Interviewer: An aspartate sits on a strand in this site, its charge flanked by two glycines. It belongs to our target, a regulator of ribonuclease activity B domain-containing protein, and the binder is a nanobody.

The target sequence is: MEFPTDDNGQILAEMHQEGVDLNKSHTLDFFILFEKQADAEKFAKVISEDDLAPATKHQKCPDTGVFEVLVSIEMVPDHQLITDMENYLESIANPLNGYGDGWGILAE

The starting nanobody is: QLQLVESGGGLVQAGGSLRLSCTASGSTYSMGWFRQGPGKEREFVAMINVYGGYTYYADSVKGRFTISRDNAKNTLYLQMNSLKSEDTAVYYCAARRFAYSLFDVWGKGTRVTVSS

Co-folded model of the target and the binder:
Amino acid sequence: MEFPTDDNGQILAEMHQEGVDLNKSHTLDFFILFEKQADAEKFAKVISEDDLAPATKHQKCPDTGVFEVLVSIEMVPDHQLITDMENYLESIANPLNGYGDGWGILAE
Amino acid sequence: QLQLVESGGGLVQAGGSLRLSCTASGSTYSMGWFRQGPGKEREFVAMINVYGGYTYYADSVKGRFTISRDNAKNTLYLQMNSLKSEDTAVYYCAARRFAYSLFDVWGKGTRVTVSS
């Protein structure tokens, strides 16, 4: 299985090497960081109203004090779909001073 | 499993500079630096998001320390300038592996001593 050479391609390659079946649907969590709780809450509200109706939760990181929103989506972890989702989420987050922090498949 | 190895610690005079490195054995999400001074609790120093576009610093180091990363080398850096005696600590590299906001993986630390 060949992967693109960008950051997302490298992450997918490592997941494949660790035994993740990339041909199956998984719950993918996308991470968006905010310095202010109010901005994180606004972002979470906008995303919860999206037609995809993704699950969201947000919390303050106990290690850094930065707020983050997890956007959980059931999907096949396709490189293009992941990249498009990151771009979409950042297009909503950036005007609210939010910044993407990658994505992952929930372990365990 | 992910491993983090710090390097670059040492003895430096106040006002001096030092660059710390942390090499990860694989891809990570957010990475950060923490430190623990003598008789003190571990404290946050700086973090950087997975793509390098967002950085965040503790107030005590703003303007003096710069965090950066090179994802092609899986390496995190901390450039420390205008060092003060209160910066003396063991510096730990930390990374977030998966879905939670916690830094799950920690290095063994590298010692920085700032002499007056």

How should I read the comparisons?

Designer: Every structure and binding outcome here is a computed prediction, with no assay behind it. Numbering is sequential along each chain and follows no antibody scheme, which makes that aspartate target D101. Each mutant is built on the best nanobody so far, the template, and compared with it.

Interviewer: Compared with the starting template, does the mutant carrying Y100I and L102T bind better?

Designer: Yes, predicted binding improves, and it becomes the template. Binder Y100 rests against target L106, whereas isoleucine only grazes target F31. Threonine keeps the leucine's contact with target P62. Elsewhere, binder R96 gains a hydrogen bond to the target D101 backbone, and binder F103 meets target C61. The loop may settle better, but neither substitution can be credited alone.

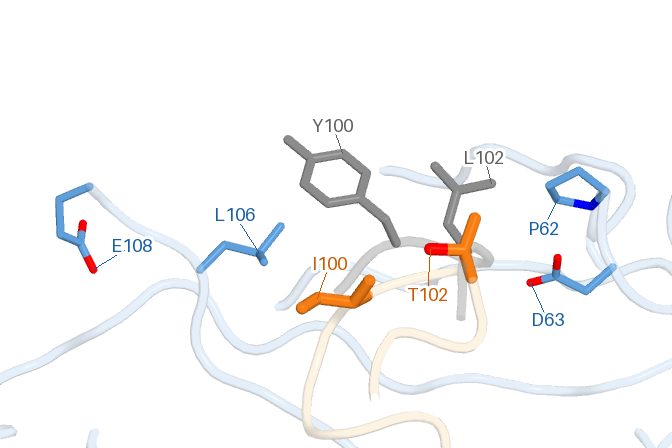
Y100I and L102T near target P62, D63 and L106, with old side chains gray, new ones orange and target residues blue. Throughout, dashed lines are the polar contacts of just the one model drawn; the description keeps to bonds found in a majority of the models.

Interviewer: True or false: V50Y strengthens binding.

Designer: False; predicted binding gets far weaker. Binder V50 lies against target D101 and hydrogen-bonds to it through its own backbone. The tyrosine mutant has no reliable placement, so I can only infer that the ring is too bulky here.

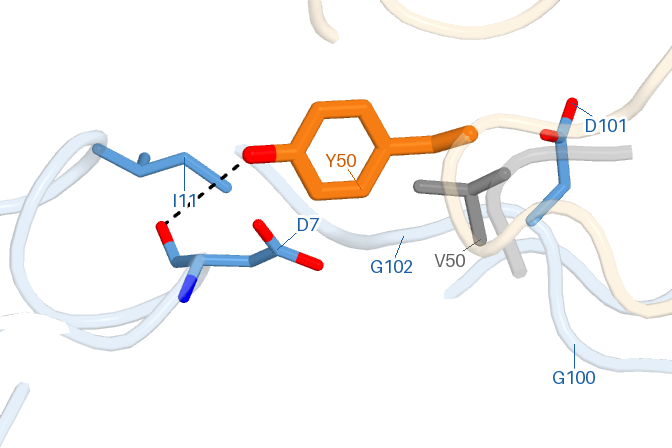
V50Y beside target D7, I11 and D101.

Interviewer: Up, down or flat after Y29H?

Designer: Flat in the prediction, so tyrosine stays. Histidine keeps the packing against target D101, G102 and W103, along with the hydrogen bond to the W103 backbone, and adds target F31. One polar ring apparently stands in for the other.

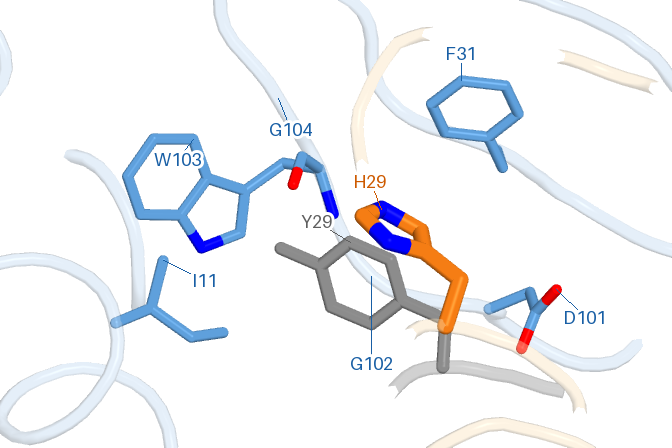
Y29H among target F31, D101, G102 and W103.

Interviewer: Should I expect Y51R to boost binding?

Designer: Yes, a boost is predicted, and R51 joins the template. The tyrosine hydrogen-bonds to target E86, while arginine forms a salt bridge with target E90. A long, positive side chain plausibly suits this acidic patch, even though binder S27 loses a hydrogen bond to target E14.

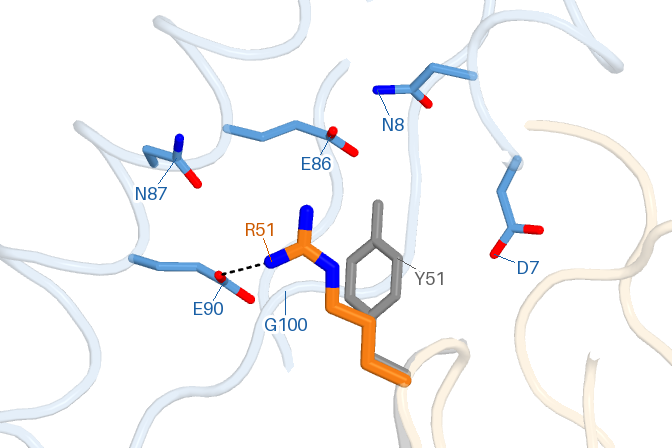
Y51R near target E86, N87 and E90.

Interviewer: Does Y29F improve on that template?

Designer: No, predicted binding is on a par, and the template stands. Phenylalanine covers the same target residues, I11, D101, G102 and W103, but lacks the hydroxyl that bonds to the W103 backbone. That bond seems to add little, perhaps because it only replaces one made to water.

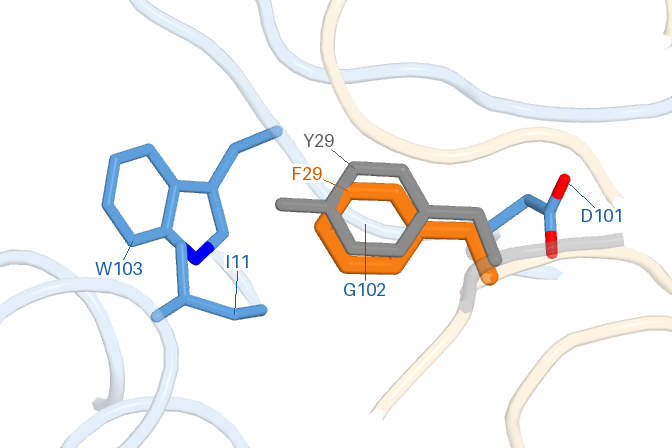
Y29F beside target I11, D101, G102 and W103.

Interviewer: True or false: V50R tightens binding.

Designer: False; modelled binding weakens, so valine remains. Arginine keeps the backbone bond to target D101 and adds a hydrogen bond to target N8 and a salt bridge with target E86. However, binder A99 loses its packing against target F31 and G104. The new polar contacts may not repay the cost of accommodating a long side chain.

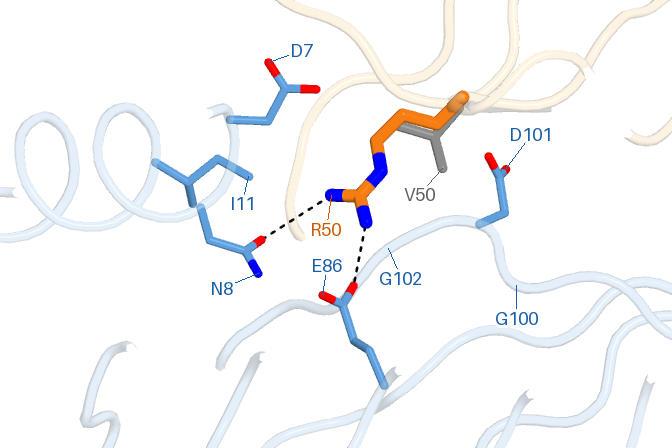
V50R with target N8, E86 and D101.

Interviewer: Is binding up, down or flat with A99P?

Designer: Down sharply, by prediction, so alanine stays. Proline retains the contacts with target F31 and G104 and adds target W103. Yet binder Y29 leaves target I11, binder T102 leaves target P62, and binder R96 loses its bond to the target D101 backbone. Proline restricts backbone geometry, which may distort the surrounding loop.

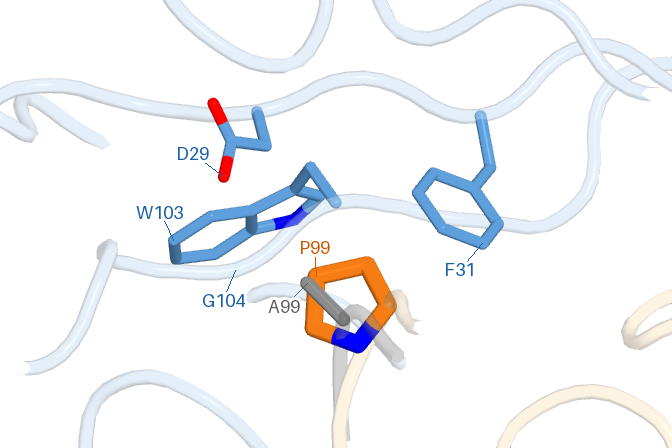
A99P near target F31, W103 and G104.

Interviewer: Should I expect a gain from Y29M?

Designer: Yes, a gain is predicted, and M29 enters the template. Methionine lies against target F31 and D101, giving up the tyrosine's contacts with target I11, G102 and W103. Binder S27 gains hydrogen bonds to target E14, and binder Y54 gains one to target E35, although a few other contacts go. A flexible side chain may let these other positions seat better than a ring does.

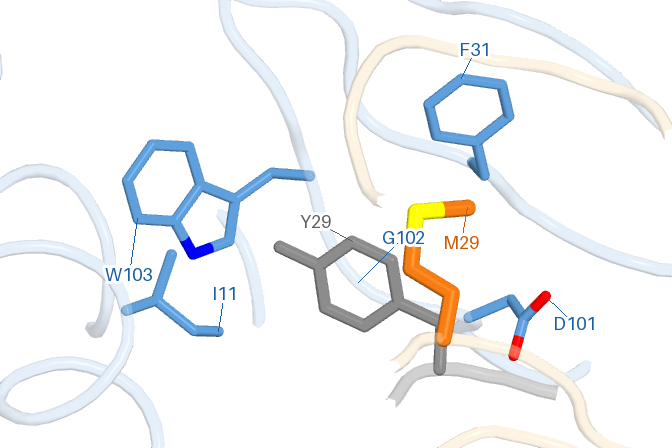
Y29M among target I11, F31, D101 and W103.

Interviewer: Against this template, does Y56W bind better?

Designer: No, computed binding declines steeply, and tyrosine is kept. Both rings touch target E35 and V66, and the only loss is between binder Y54 and target V66. The larger ring might crowd its neighbour, but the contacts hardly explain so big a drop.

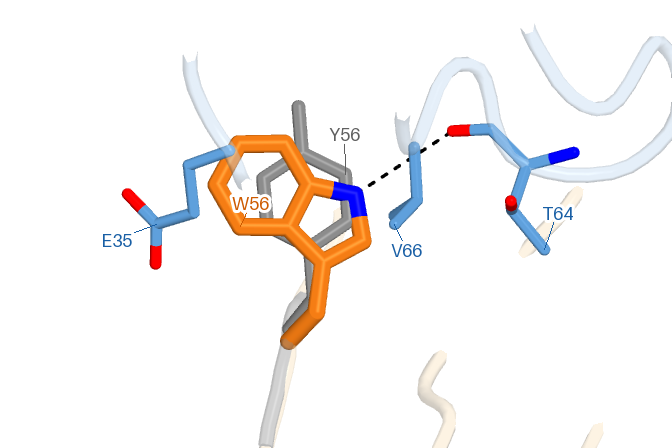
Y56W beside target E35, T64 and V66.

Interviewer: True or false: I100S strengthens binding.

Designer: False; predicted binding is essentially unchanged, so I100 stays. Isoleucine has no stable contact in this template, and serine merely brushes target F31. With so little engagement, trading a hydrophobic side chain for a polar one seems to matter little.

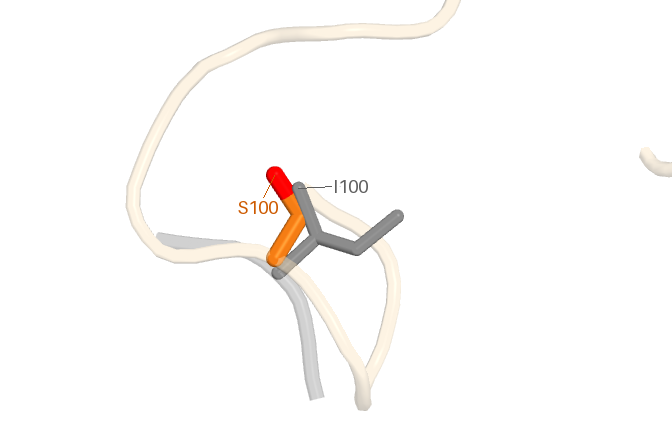
I100S, with no target residue close enough to be drawn.

Interviewer: Up, down or flat for G53W?

Designer: Flat, as modelled, and glycine remains. Either residue only skims target Y99. Binder I100 picks up target F31, without evident benefit. There appears to be room for tryptophan, but little for it to grip.

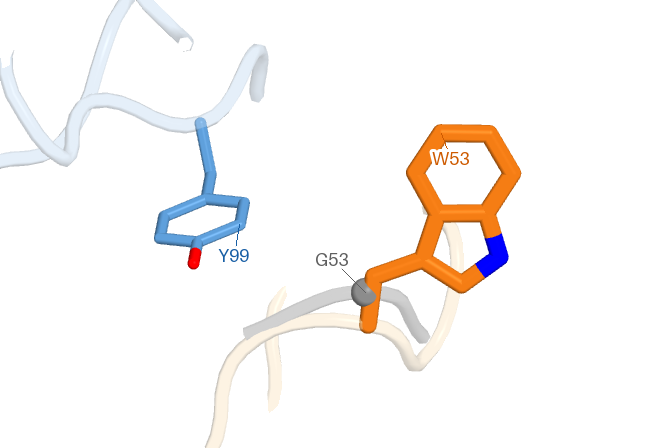
G53W near target Y99.

Interviewer: Should I expect M29H and Y54R together to help?

Designer: No, expect a large decline in predicted binding; neither is kept. In the template, binder M29 contacts target F31 and D101, while binder Y54 bonds to target E35 and rests on target V66 and Y99. The mutant cannot be placed with confidence. Losing both packing groups could explain that, but I cannot divide the blame.

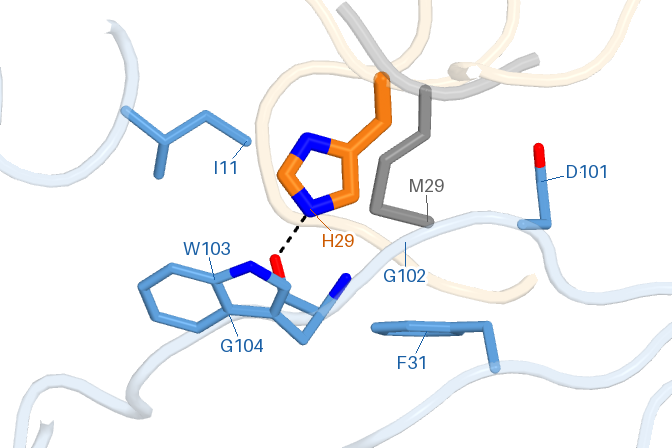
M29H, one of the paired substitutions, near target F31, D101 and W103.

Interviewer: Does the N49D mutant bind better than the template?

Designer: No, predicted binding declines, so asparagine stays. Its amide hydrogen-bonds to the target G100 backbone, whereas aspartate makes only glancing contact with target L33, Y99, G100 and D101. Aspartate's side chain cannot donate a hydrogen bond, and its charge is probably unwelcome near target D101.

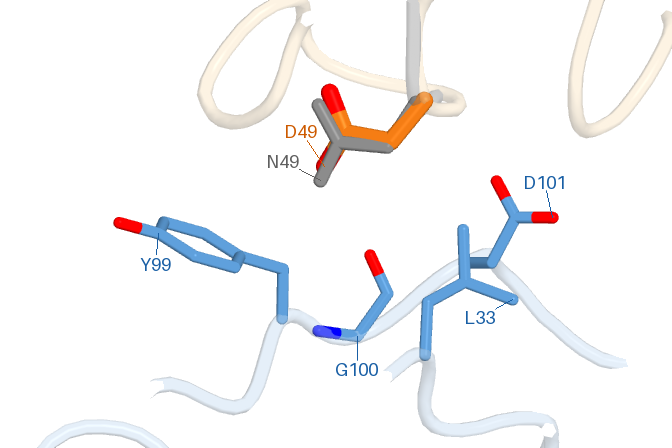
N49D beside target L33, Y99, G100 and D101.

Interviewer: True or false: S27G improves binding.

Designer: False; computed binding is far weaker, and serine is retained. Glycine keeps the backbone bond to target E14, on a helix, but has no hydroxyl for the side-chain bond. Binder Y54 also loses its bond to target E35. The missing hydroxyl and a looser backbone may both contribute.

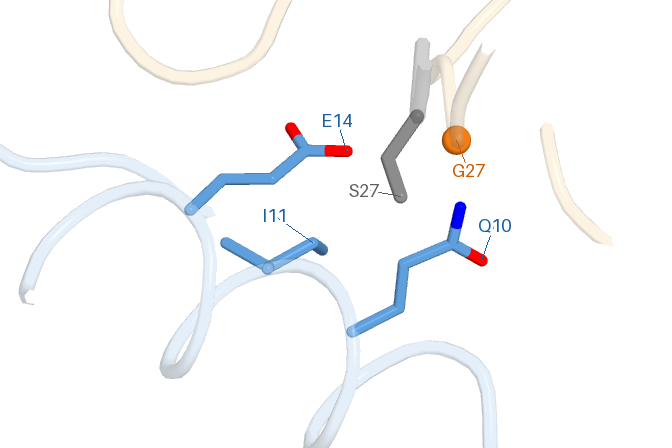
S27G near target Q10, I11 and E14.

Interviewer: Up, down or flat after G53R with F103E?

Designer: Down, the prediction says, so the template holds. Unlike glycine, arginine packs properly against target Y99 and bonds to target N94. But binder F103 covers target C61, D63 and T64, with a backbone bond to D63, and glutamate holds none of this. Binder D104 also ends up near the like charge of target D63. I suspect this acidic loop repels glutamate, though the pair does not isolate it.

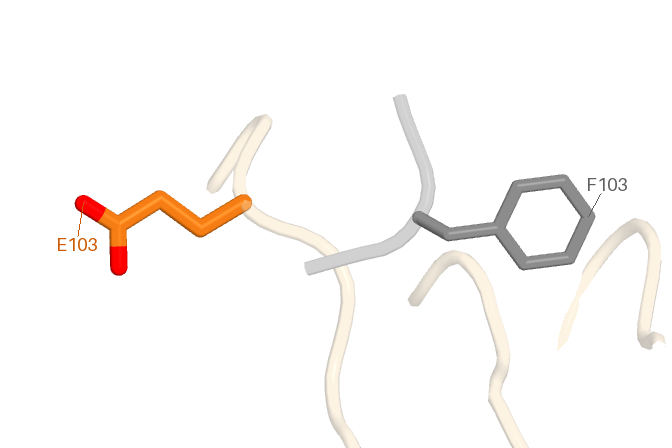
F103E, with the old binder laid onto the new pose and no target residue close enough to be drawn.

Interviewer: Should I expect Y54E to boost binding?

Designer: No, a steep decline is predicted, and tyrosine stays. Glutamate still touches target Y99, but loses target V66 and the hydrogen bond to target E35. Binder F103 also slips off target C61. Removing a ring while placing a negative charge near that target glutamate probably costs on both counts.

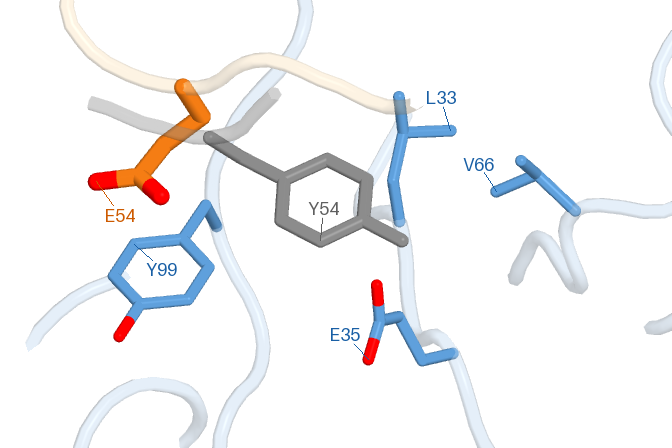
Y54E among target E35, V66 and Y99.

Interviewer: Is S101Y an improvement over the template?

Designer: No, modelled binding is about level, so serine remains. It contacts and hydrogen-bonds to target Q59. Tyrosine instead lies against target D29, F31 and L106, bonding to D29 and the L106 backbone, while binder Y54 loses its bond to target E35. The gains and losses seem to cancel.

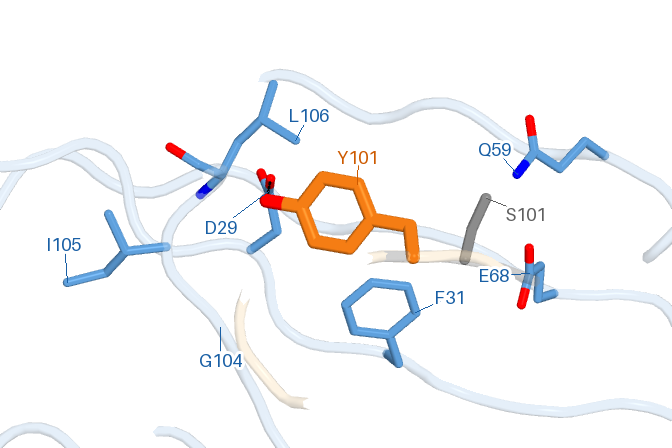
S101Y with target D29, F31, Q59 and L106.

Interviewer: True or false: M47W plus Y56V strengthens binding.

Designer: False; predicted binding is much weaker, and neither is carried forward. Tryptophan keeps the methionine's contact with target T64 and adds target L33. Valine, though, scarcely reaches target T64 and V66, where tyrosine leans on target E35 and V66. Binder Y54 loses its bond to target E35, and binder F103 loses target C61 and its backbone bond to target D63. Added bulk, the missing ring or both could be responsible.

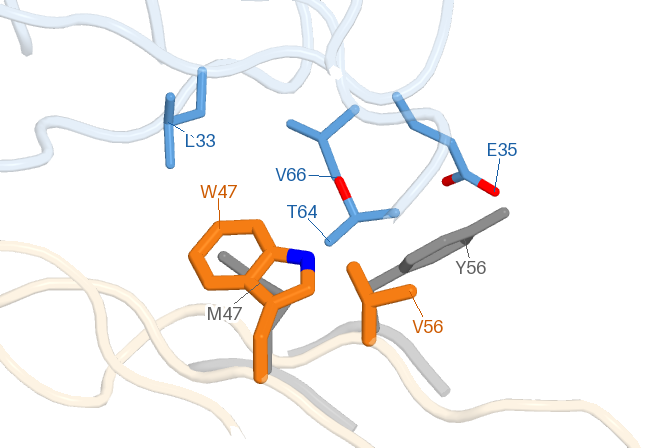
M47W and Y56V near target L33, E35, T64 and V66.

Interviewer: Which design ranks best overall?

Designer: The template carrying Y29M, Y51R, Y100I and L102T. It is predicted to bind far better than the start, with a confidently modelled interface. In that complex, binder R51 pairs with target E86 instead of E90, so its exact partner is uncertain.

Its sequence is: QLQLVESGGGLVQAGGSLRLSCTASGSTMSMGWFRQGPGKEREFVAMINVRGGYTYYADSVKGRFTISRDNAKNTLYLQMNSLKSEDTAVYYCAARRFAISTFDVWGKGTRVTVSS

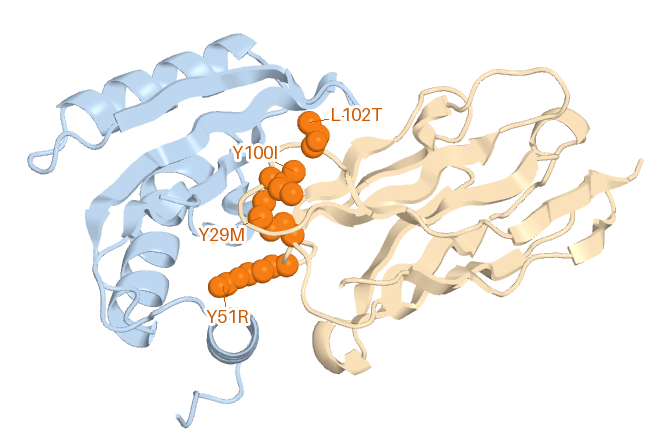
The whole final complex, target pale blue and binder pale orange, with side chains that differ from the start as orange spheres.

Interviewer: What does this target want from a binder?

Designer: The predictions favor hydrogen-bond donors and well-placed positive charge facing its acidic surface. Binder S30, V50 and R96 surround target D101, and R96 also pairs with target E68, although S30 and R96 are never varied here. Binder position 27 favors a hydroxyl for target E14, position 49 a neutral amide, position 50 a compact hydrophobic group, and position 51 an arginine.

For packing, they favor flexible methionine over rings at binder position 29, and tyrosines at 54 and 56 against target E35 and V66. Binder F103 covers the target loop around D63, though its evidence comes from a paired substitution. Binder positions 53, 100 and 101 each tolerate a change without gaining from it.

They disfavor acidic side chains at binder positions 49, 54 and probably 103, large ones at 50, tryptophan at 56, glycine at 27 and proline at 99. Extra contacts at one position do not ensure better predicted binding, so judge each substitution by what happens across the whole interface.